Substitutions in a minibinder against a Bacillales Nudix hydrolase domain-containing protein

Target sequence: MGMSDYYKDLREKIGNQLIFMPSVAGIIRNEQDFILFGRKHQEALWGLVAGAIELGESPAEAMTREAKEETGLDIVPERIIGVYGGKERRYTYSNGHQVEYLTIVFECRVISGELDRENDEFAELVFFPEDQLPPMALKYPEHIFIKANGERALF

Starting binder, 64 residues: EKLRIVDRDGDKVYAIYIDKDGKRYIVTAIPDKDKDPNTYIINPEAIDADGNIIPREPKTVKVN

Here is the predicted structure of the unmutated complex.
């Protein structure tokens, strides 16, 4: 996902200063309960469908928008798996931008749409079984990848 | 040596390949049209467990 107009304007004013970034990430499962991962162009490591929540969006709206934009899939966020933040969620990107993420992780079900396996965001989009996850660019707690019925959200 | 198909896009498959030494790779492959339907030609560029792209010769593997 490219930068939103809001994010670009903010960086023009504050440069590389550390900011809070509310965000969403999706555990998007197919009918085999395999999880969708994407590998960005010219990168070897994989990640979840994820992105920042834009001004005016609820977290569920952001999750649905990110999935549609990044994958072509129409999804429904069915529950919050967990909410993760704090200093372990701080990143400095190669362009110098510093971000502390507050990430709401959703369990999502695919409703419709055709997976756009190669697009501007991702070079590959592939469903993996939870016992054979790809190597990941970002570390997530392992429990988010385990299918669980009726569990409360974690933090 | 094993090949586990995890996803498909037409004839192209995405799979987990484990070589004879037990090393794990994420690969793409296509059916070997001149062989039985369970035989695949693995794409030469694989990604290792650390995310490095490793050039490889094409390899034919039968899926059980």
């Amino acid at each position: 996902m490219g930068m939103s107009d809001y994010y670009k304007d903010l960086r023009e004013k504050i440069g590389n200063q550390l900011i809070f970034m509310p965000s969403v990430a999706g555990i998007i499962r197919n009918e085999q309960d395999f999880i969708l991962f994407g590998r960005k162009h010219q990168e070897a490591l994989w990640g979840l469908v994820a992105g920042a929540i834009e001004l005016g969006e609820s977290p569920a709206e952001a999750m649905t928008r990110e999935a549609k934009e990044e994958t072509g899939l129409d999804i429904v966020p069915e529950r919050i798996i967990g909410v993760y933040g704090g200093k372990e969620r701080r990143y400095t990107y190669s362009n110098g931008h510093q971000v502390e993420y507050l990430t709401i992780v959703f369990e999502c079900r695919v409703i419709s749409g055709e997976l756009d396996r190669e697009n501007d965001e991702f070079a590959e989009l592939v469903f993996f079984p939870e016992d054979q996850l790809p190597p990941m660019a970002l570390k997530y707690p392992e429990h988010i990848f385990i299918k669980a019925n009726g569990e409360r959200a974690l933090f | 040596e094993k090949l586990r198909i995890v996803d498909r896009d037409g004839d192209k498959v995405y799979a987990i390949y484990i070589d004879k030494d037990g090393k794990r790779y994420i690969v793409t492959a296509i059916p070997d049209k001149d062989k039985d339907p369970n035989t695949y030609i693995i794409n030469p560029e694989a990604i290792d467990a650390d995310g490095n792209i490793i050039p490889r010769e094409p390899k034919t593997v039968k899926v059980n």

The site centres on the target's E124–F128 strand, the loop that follows it (P129–P135) and nearby R117. The binder meets it mainly with its first three strands. Below, residues belong to the binder unless marked as the target's. All structures and substitution effects are computed predictions, not measurements.

Trial 1. Q: D9 rests against target R117, and I47 grazes target R39 and A44. What do D9->N and I47->M do? A: The ranking is about the same, so the start remains the running best. N9 keeps its contact, and M47 sits more fully against target R39 and A44. The charge at position 9 seems dispensable.

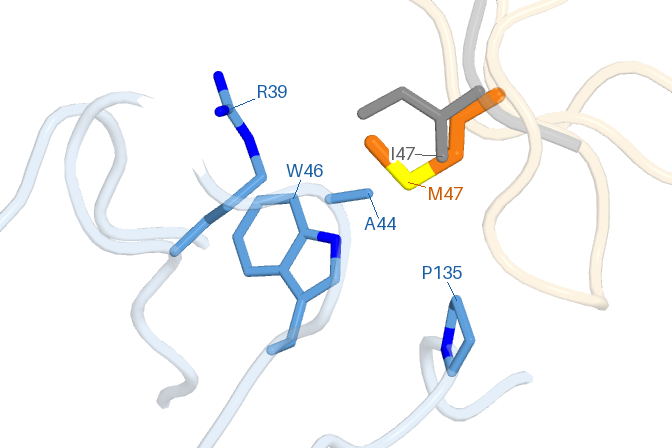
I47->M near target R39 and A44, with the old side chain gray, the new one orange and target residues blue. Here and below, any dashes link polar atoms that lie close in one sampled model; the text goes by what most predictions agree on, which may be fewer bonds.

Trial 2. Q: I30 has no lasting target contact, and I47 skims target R39 and A44. What about I30->Y with I47->R? A: The design ranks better and becomes the running best. Y30 stays off the target, while R47 lies against target R39 despite their like charges. These contacts do not explain the gain, and neither substitution can be credited alone.

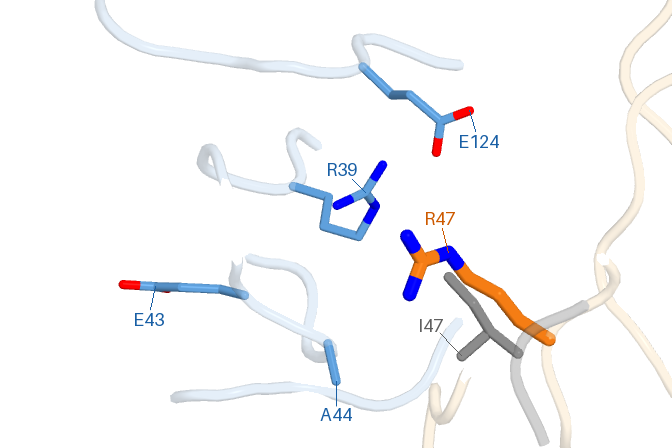
I47->R near target R39, E43, A44 and E124.

Trial 3. Q: D9 touches target R117, while R24 hydrogen-bonds to target Q132 and the backbone of target Q132 and L133. How do D9->Q and R24->T fare? A: The predicted effect is strongly negative. No reliable binding arrangement emerges. Threonine is probably too short to replace arginine's hydrogen bonds, though Q9 may contribute.

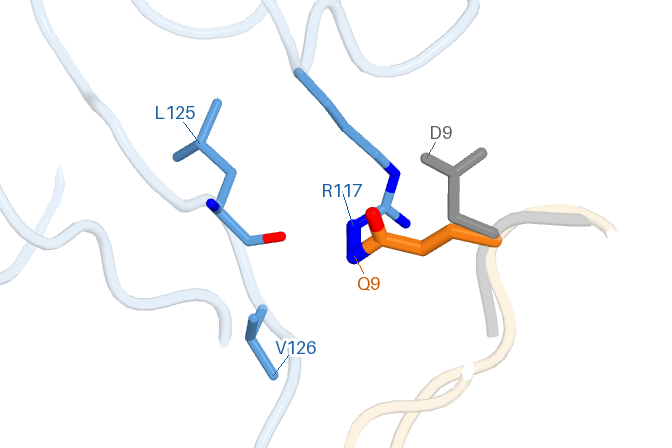
D9->Q near target R117, L125 and V126.

Trial 4. Q: R24 bonds to target Q132 and L133, and I26 lies on target F128 and P134. What follows from R24->K and I26->V? A: The variant is predicted to bind worse. K24 only brushes target Q132, whereas V26 keeps both partners and adds target W46. The likelier cause is that lysine cannot reproduce arginine's spread of hydrogen bonds.

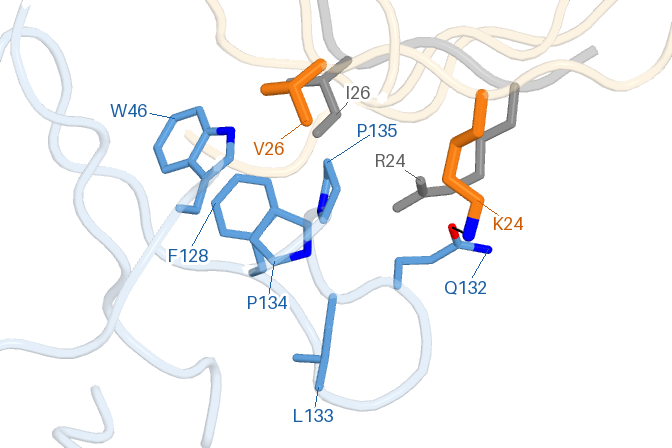
I26->V and R24->K near target W46, F128, Q132, L133 and P134.

Trial 5. Q: R4 rests on target P129 and forms a salt bridge with target D131, while G51 grazes target A44 and P135. What do R4->W and G51->I do? A: The pair ranks worse. W4 lies against target P129 and Q132 without the salt bridge, and I51 finds no stable contact. Added bulk at either position could be responsible.

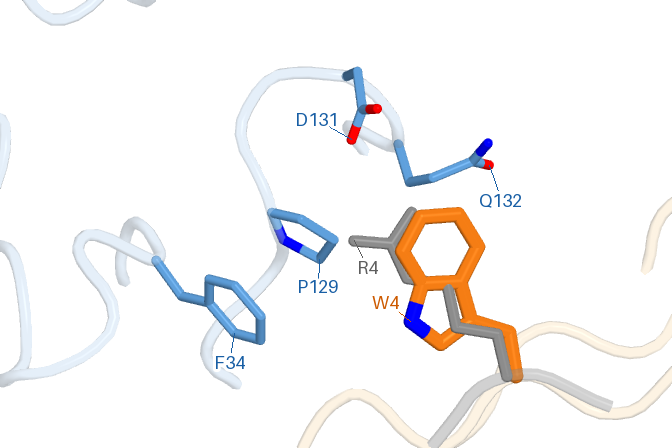
R4->W near target P129, D131 and Q132.

Trial 6. Q: D7 forms a salt bridge with target R117, touches target V126 and F127, and hydrogen-bonds to the latter's backbone. I26 covers target F128 and P134. What about D7->Y with I26->W? A: Predicted binding is far worse, and the binder's placement becomes uncertain. Losing the carboxylate or crowding the interface with large rings could explain this.

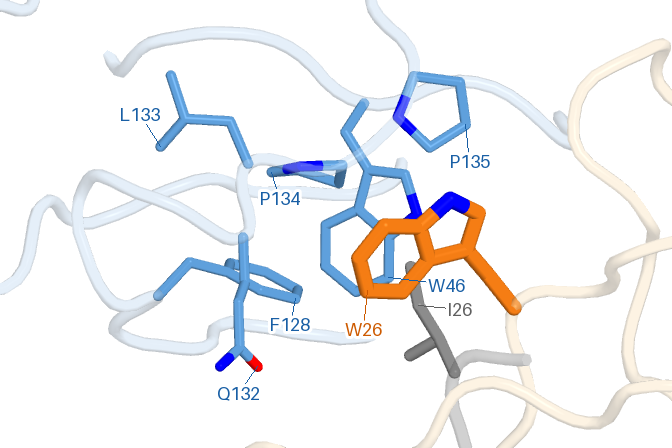
I26->W near target W46, F128 and P134.

Trial 7. Q: I26 contacts target F128 and P134, and R47 contacts target R39. How do I26->V and R47->W fare? A: They rank far worse, with no dependable model of the complex. V26 kept its contacts in trial 4, so suspicion falls on W47 or the combination.

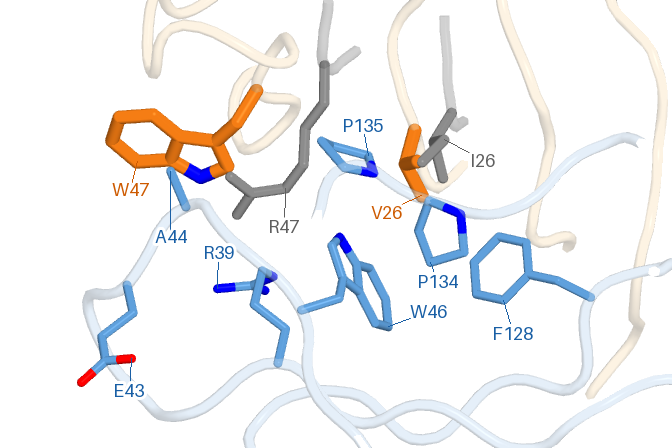
I26->V and R47->W near target R39, W46, F128 and P134.

Trial 8. Q: D7 engages target R117, V126 and F127. What does D7->E do alone? A: It has a large negative predicted effect, leaving the binding geometry unresolved. Because the charge is unchanged, length probably matters: an extra methylene may prevent the carboxylate from meeting target R117 and the target F127 backbone together.

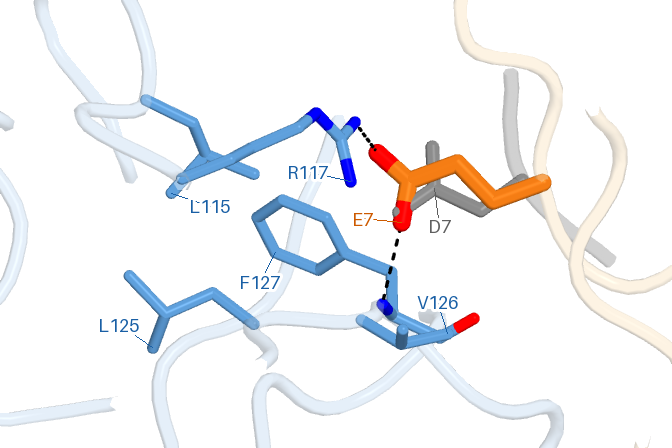
D7->E near target R117, V126 and F127.

Trial 9. Q: R4 touches target P129 and pairs with target D131. What happens with R4->L? A: The ranking hardly moves, and the substitution is not kept. L4 just reaches target Q132, Y14 gains contact with target R117, and R24 loses its bonds to the target backbone. The salt bridge appears nonessential, and those backbone bonds may be expendable here.

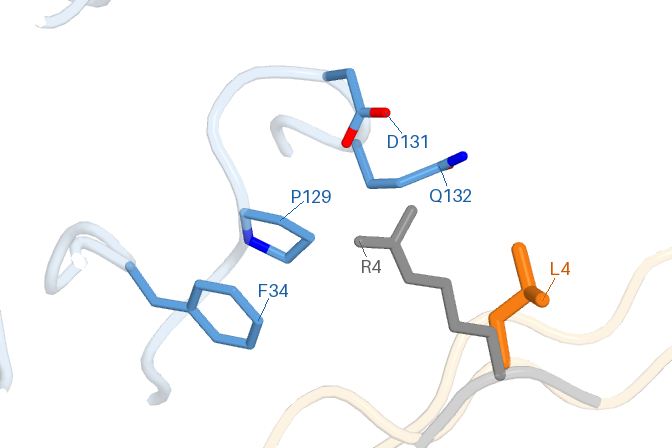
R4->L near target P129, D131 and Q132.

Trial 10. Q: D9 leans on target R117, and I16 on target F128 and Q132. What do D9->L and I16->L do? A: The variant ranks worse and cannot be placed with confidence. Leucine may be too nonpolar at position 9 or poorly shaped for position 16.

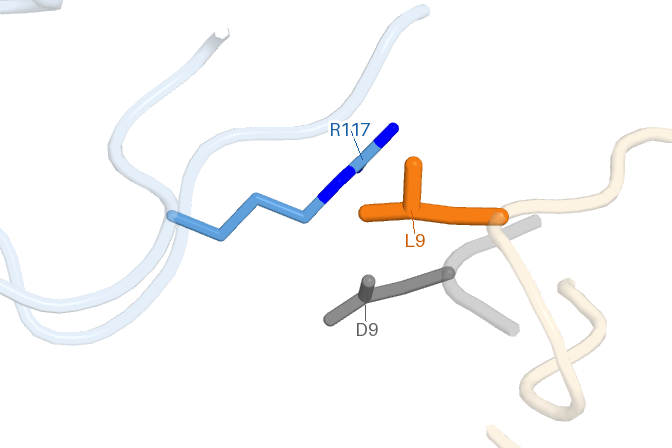
D9->L near target R117, with the variant laid onto the earlier design's pose.

Trial 11. Q: Y14 lies on target V126, and R24 bonds to target Q132 and L133. What about Y14->R with R24->V? A: The design is predicted to bind far worse, and its contacts cannot be read reliably. Valine offers no side-chain hydrogen bonds, and R14 may be repelled by target R117.

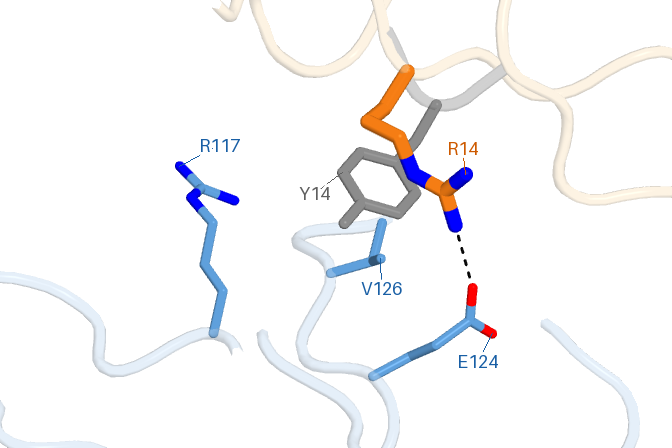
Y14->R near target R117, E124 and V126.

Trial 12. Q: Strand residues T39 and P55 make no consistent target contact. What do T39->S and P55->E do? A: The predicted effect is positive, and both join the running best. Neither new residue engages the target, although R24 now also rests against target Q132. An indirect effect is plausible, since replacing proline can regularize a strand, but the two substitutions are not separated.

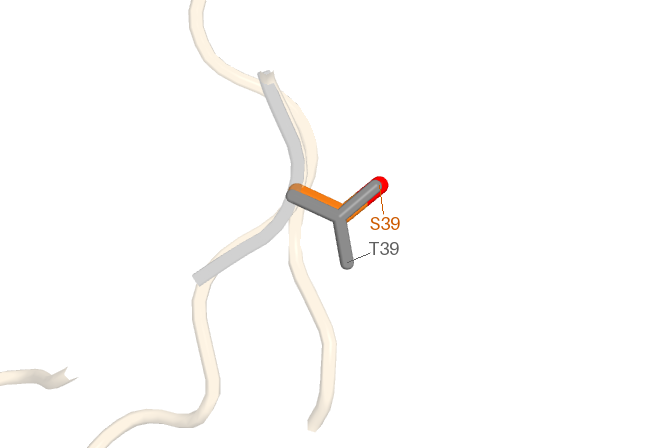
T39->S, with no target residue close enough to draw.

Trial 13. Q: R4 meets target P129 and D131, and R47 meets target R39. How do R4->V and R47->P fare? A: Together they rank worse. V4 loses hold of the target, P47 scarcely reaches target R39, and I16 comes off target F128. Proline may distort the fifth strand, though V4 could share the blame.

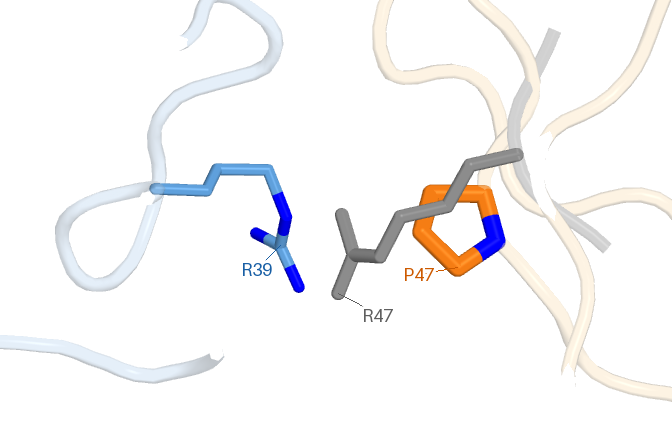
R47->P near target R39, with the old binder laid onto the new pose.

Trial 14. Q: D9, in the first strand, touches target R117. What does D9->P do? A: Predicted binding is much worse. P9 keeps the contact, but R8 loses its backbone hydrogen bond to target R117, and V6 leaves target F128. Proline's constrained backbone probably disturbs the strand's alignment.

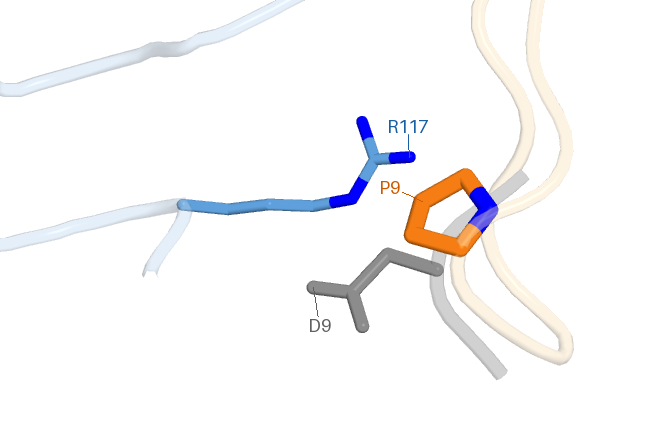
D9->P near target R117.

Trial 15. Q: V6 nestles against target F128 and P129, and T28 grazes target E124. What follows from V6->Y and T28->N? A: The design ranks far worse, with no trustworthy placement. Tyrosine may overfill the space that valine occupies, although N28 is not ruled out.

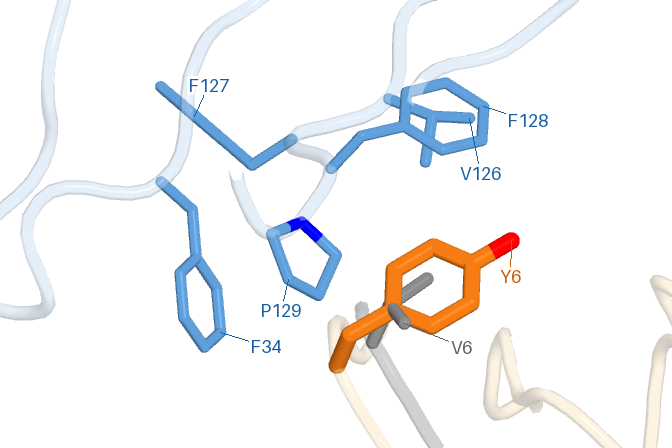
V6->Y near target F34, F128 and P129.

Trial 16. Q: I16 touches target F128 and Q132, and R47 touches target R39. What about I16->N with R47->K? A: The predicted effect is strongly negative. N16 hydrogen-bonds to target Q132 while R24 loses a bond to that residue, and K47 has no stable contact. Removing nonpolar cover from target F128 is one likely cause.

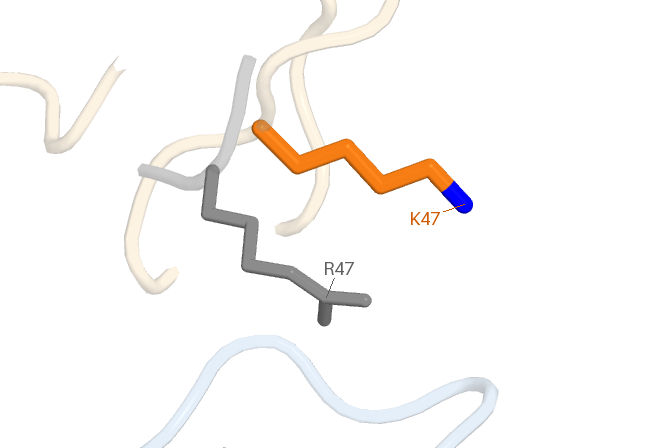
R47->K, with the old binder laid onto the new pose and no target residue close enough to draw.

Trial 17. Q: R4 contacts target P129 and D131. What does R4->W do alone? A: It is predicted to bind worse. W4 settles on target Q132, which loses its packing with I16 and R24. Since leucine was tolerated, the ring's bulk is a likelier cause than the missing charge.

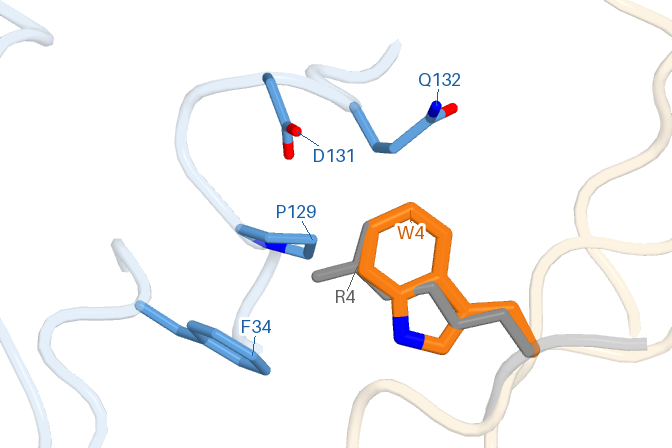
R4->W near target F34, P129, D131 and Q132.

Trial 18. Q: Loop residue D50 brushes target L45 and P135. What happens with D50->N? A: The predicted effect is roughly neutral, and the running best stands. N50 lightly touches target A44, L45 and P135, suggesting that charge matters little at this fringe.

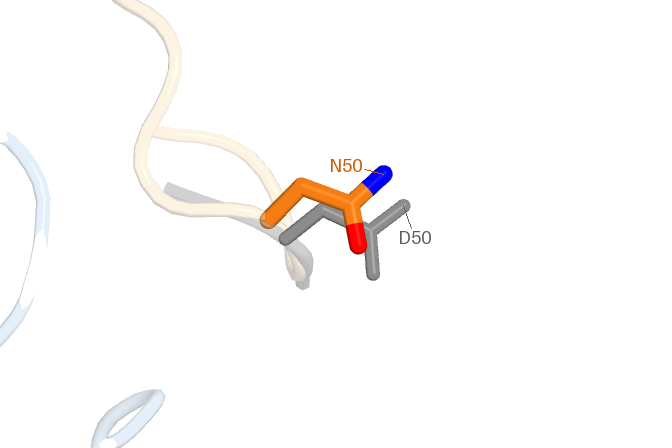
D50->N, with no target residue near enough to show.

Trial 19. Q: Loop residue R56 has no persistent target contact. What does R56->L do? A: The design ranks better and becomes the running best. L56 also stays off the target, and R24 loses its packing against target Q132 but keeps its hydrogen bonds. The contacts do not explain the gain.

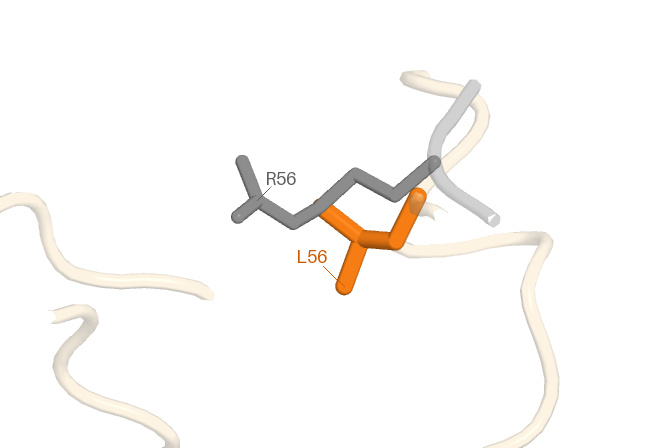
R56->L, with no target residue within drawing range.

The overall best carries I30->Y, T39->S, I47->R, P55->E and R56->L. It ranks far better than the start, and its interface is confidently predicted.

Final sequence: EKLRIVDRDGDKVYAIYIDKDGKRYIVTAYPDKDKDPNSYIINPEARDADGNIIELEPKTVKVN

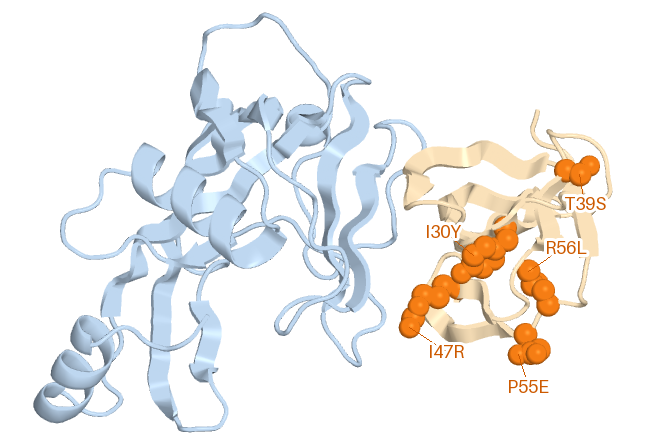
The final complex, with the target pale blue, the binder pale orange and side chains that differ from the start as orange spheres.

The predictions favor an undistorted first strand carrying aspartate at position 7, facing target R117 and the target F127 backbone. Around it they favor compact nonpolar V6, I16 and I26 against target F128, aromatic Y14 on target V126, and R24 hydrogen-bonding to target Q132 and L133, although this evidence comes from paired substitutions. Position 4 accepts arginine or leucine, and R47 is retained without proof of its own benefit.

The predictions argue against glutamate at 7, proline at 9 and tryptophan at 4, and less certainly against large rings at 6, 26 or 47 and shorter side chains at 24. Every gain includes a substitution away from the interface, so they favor preserving the central contacts while varying the surrounding scaffold.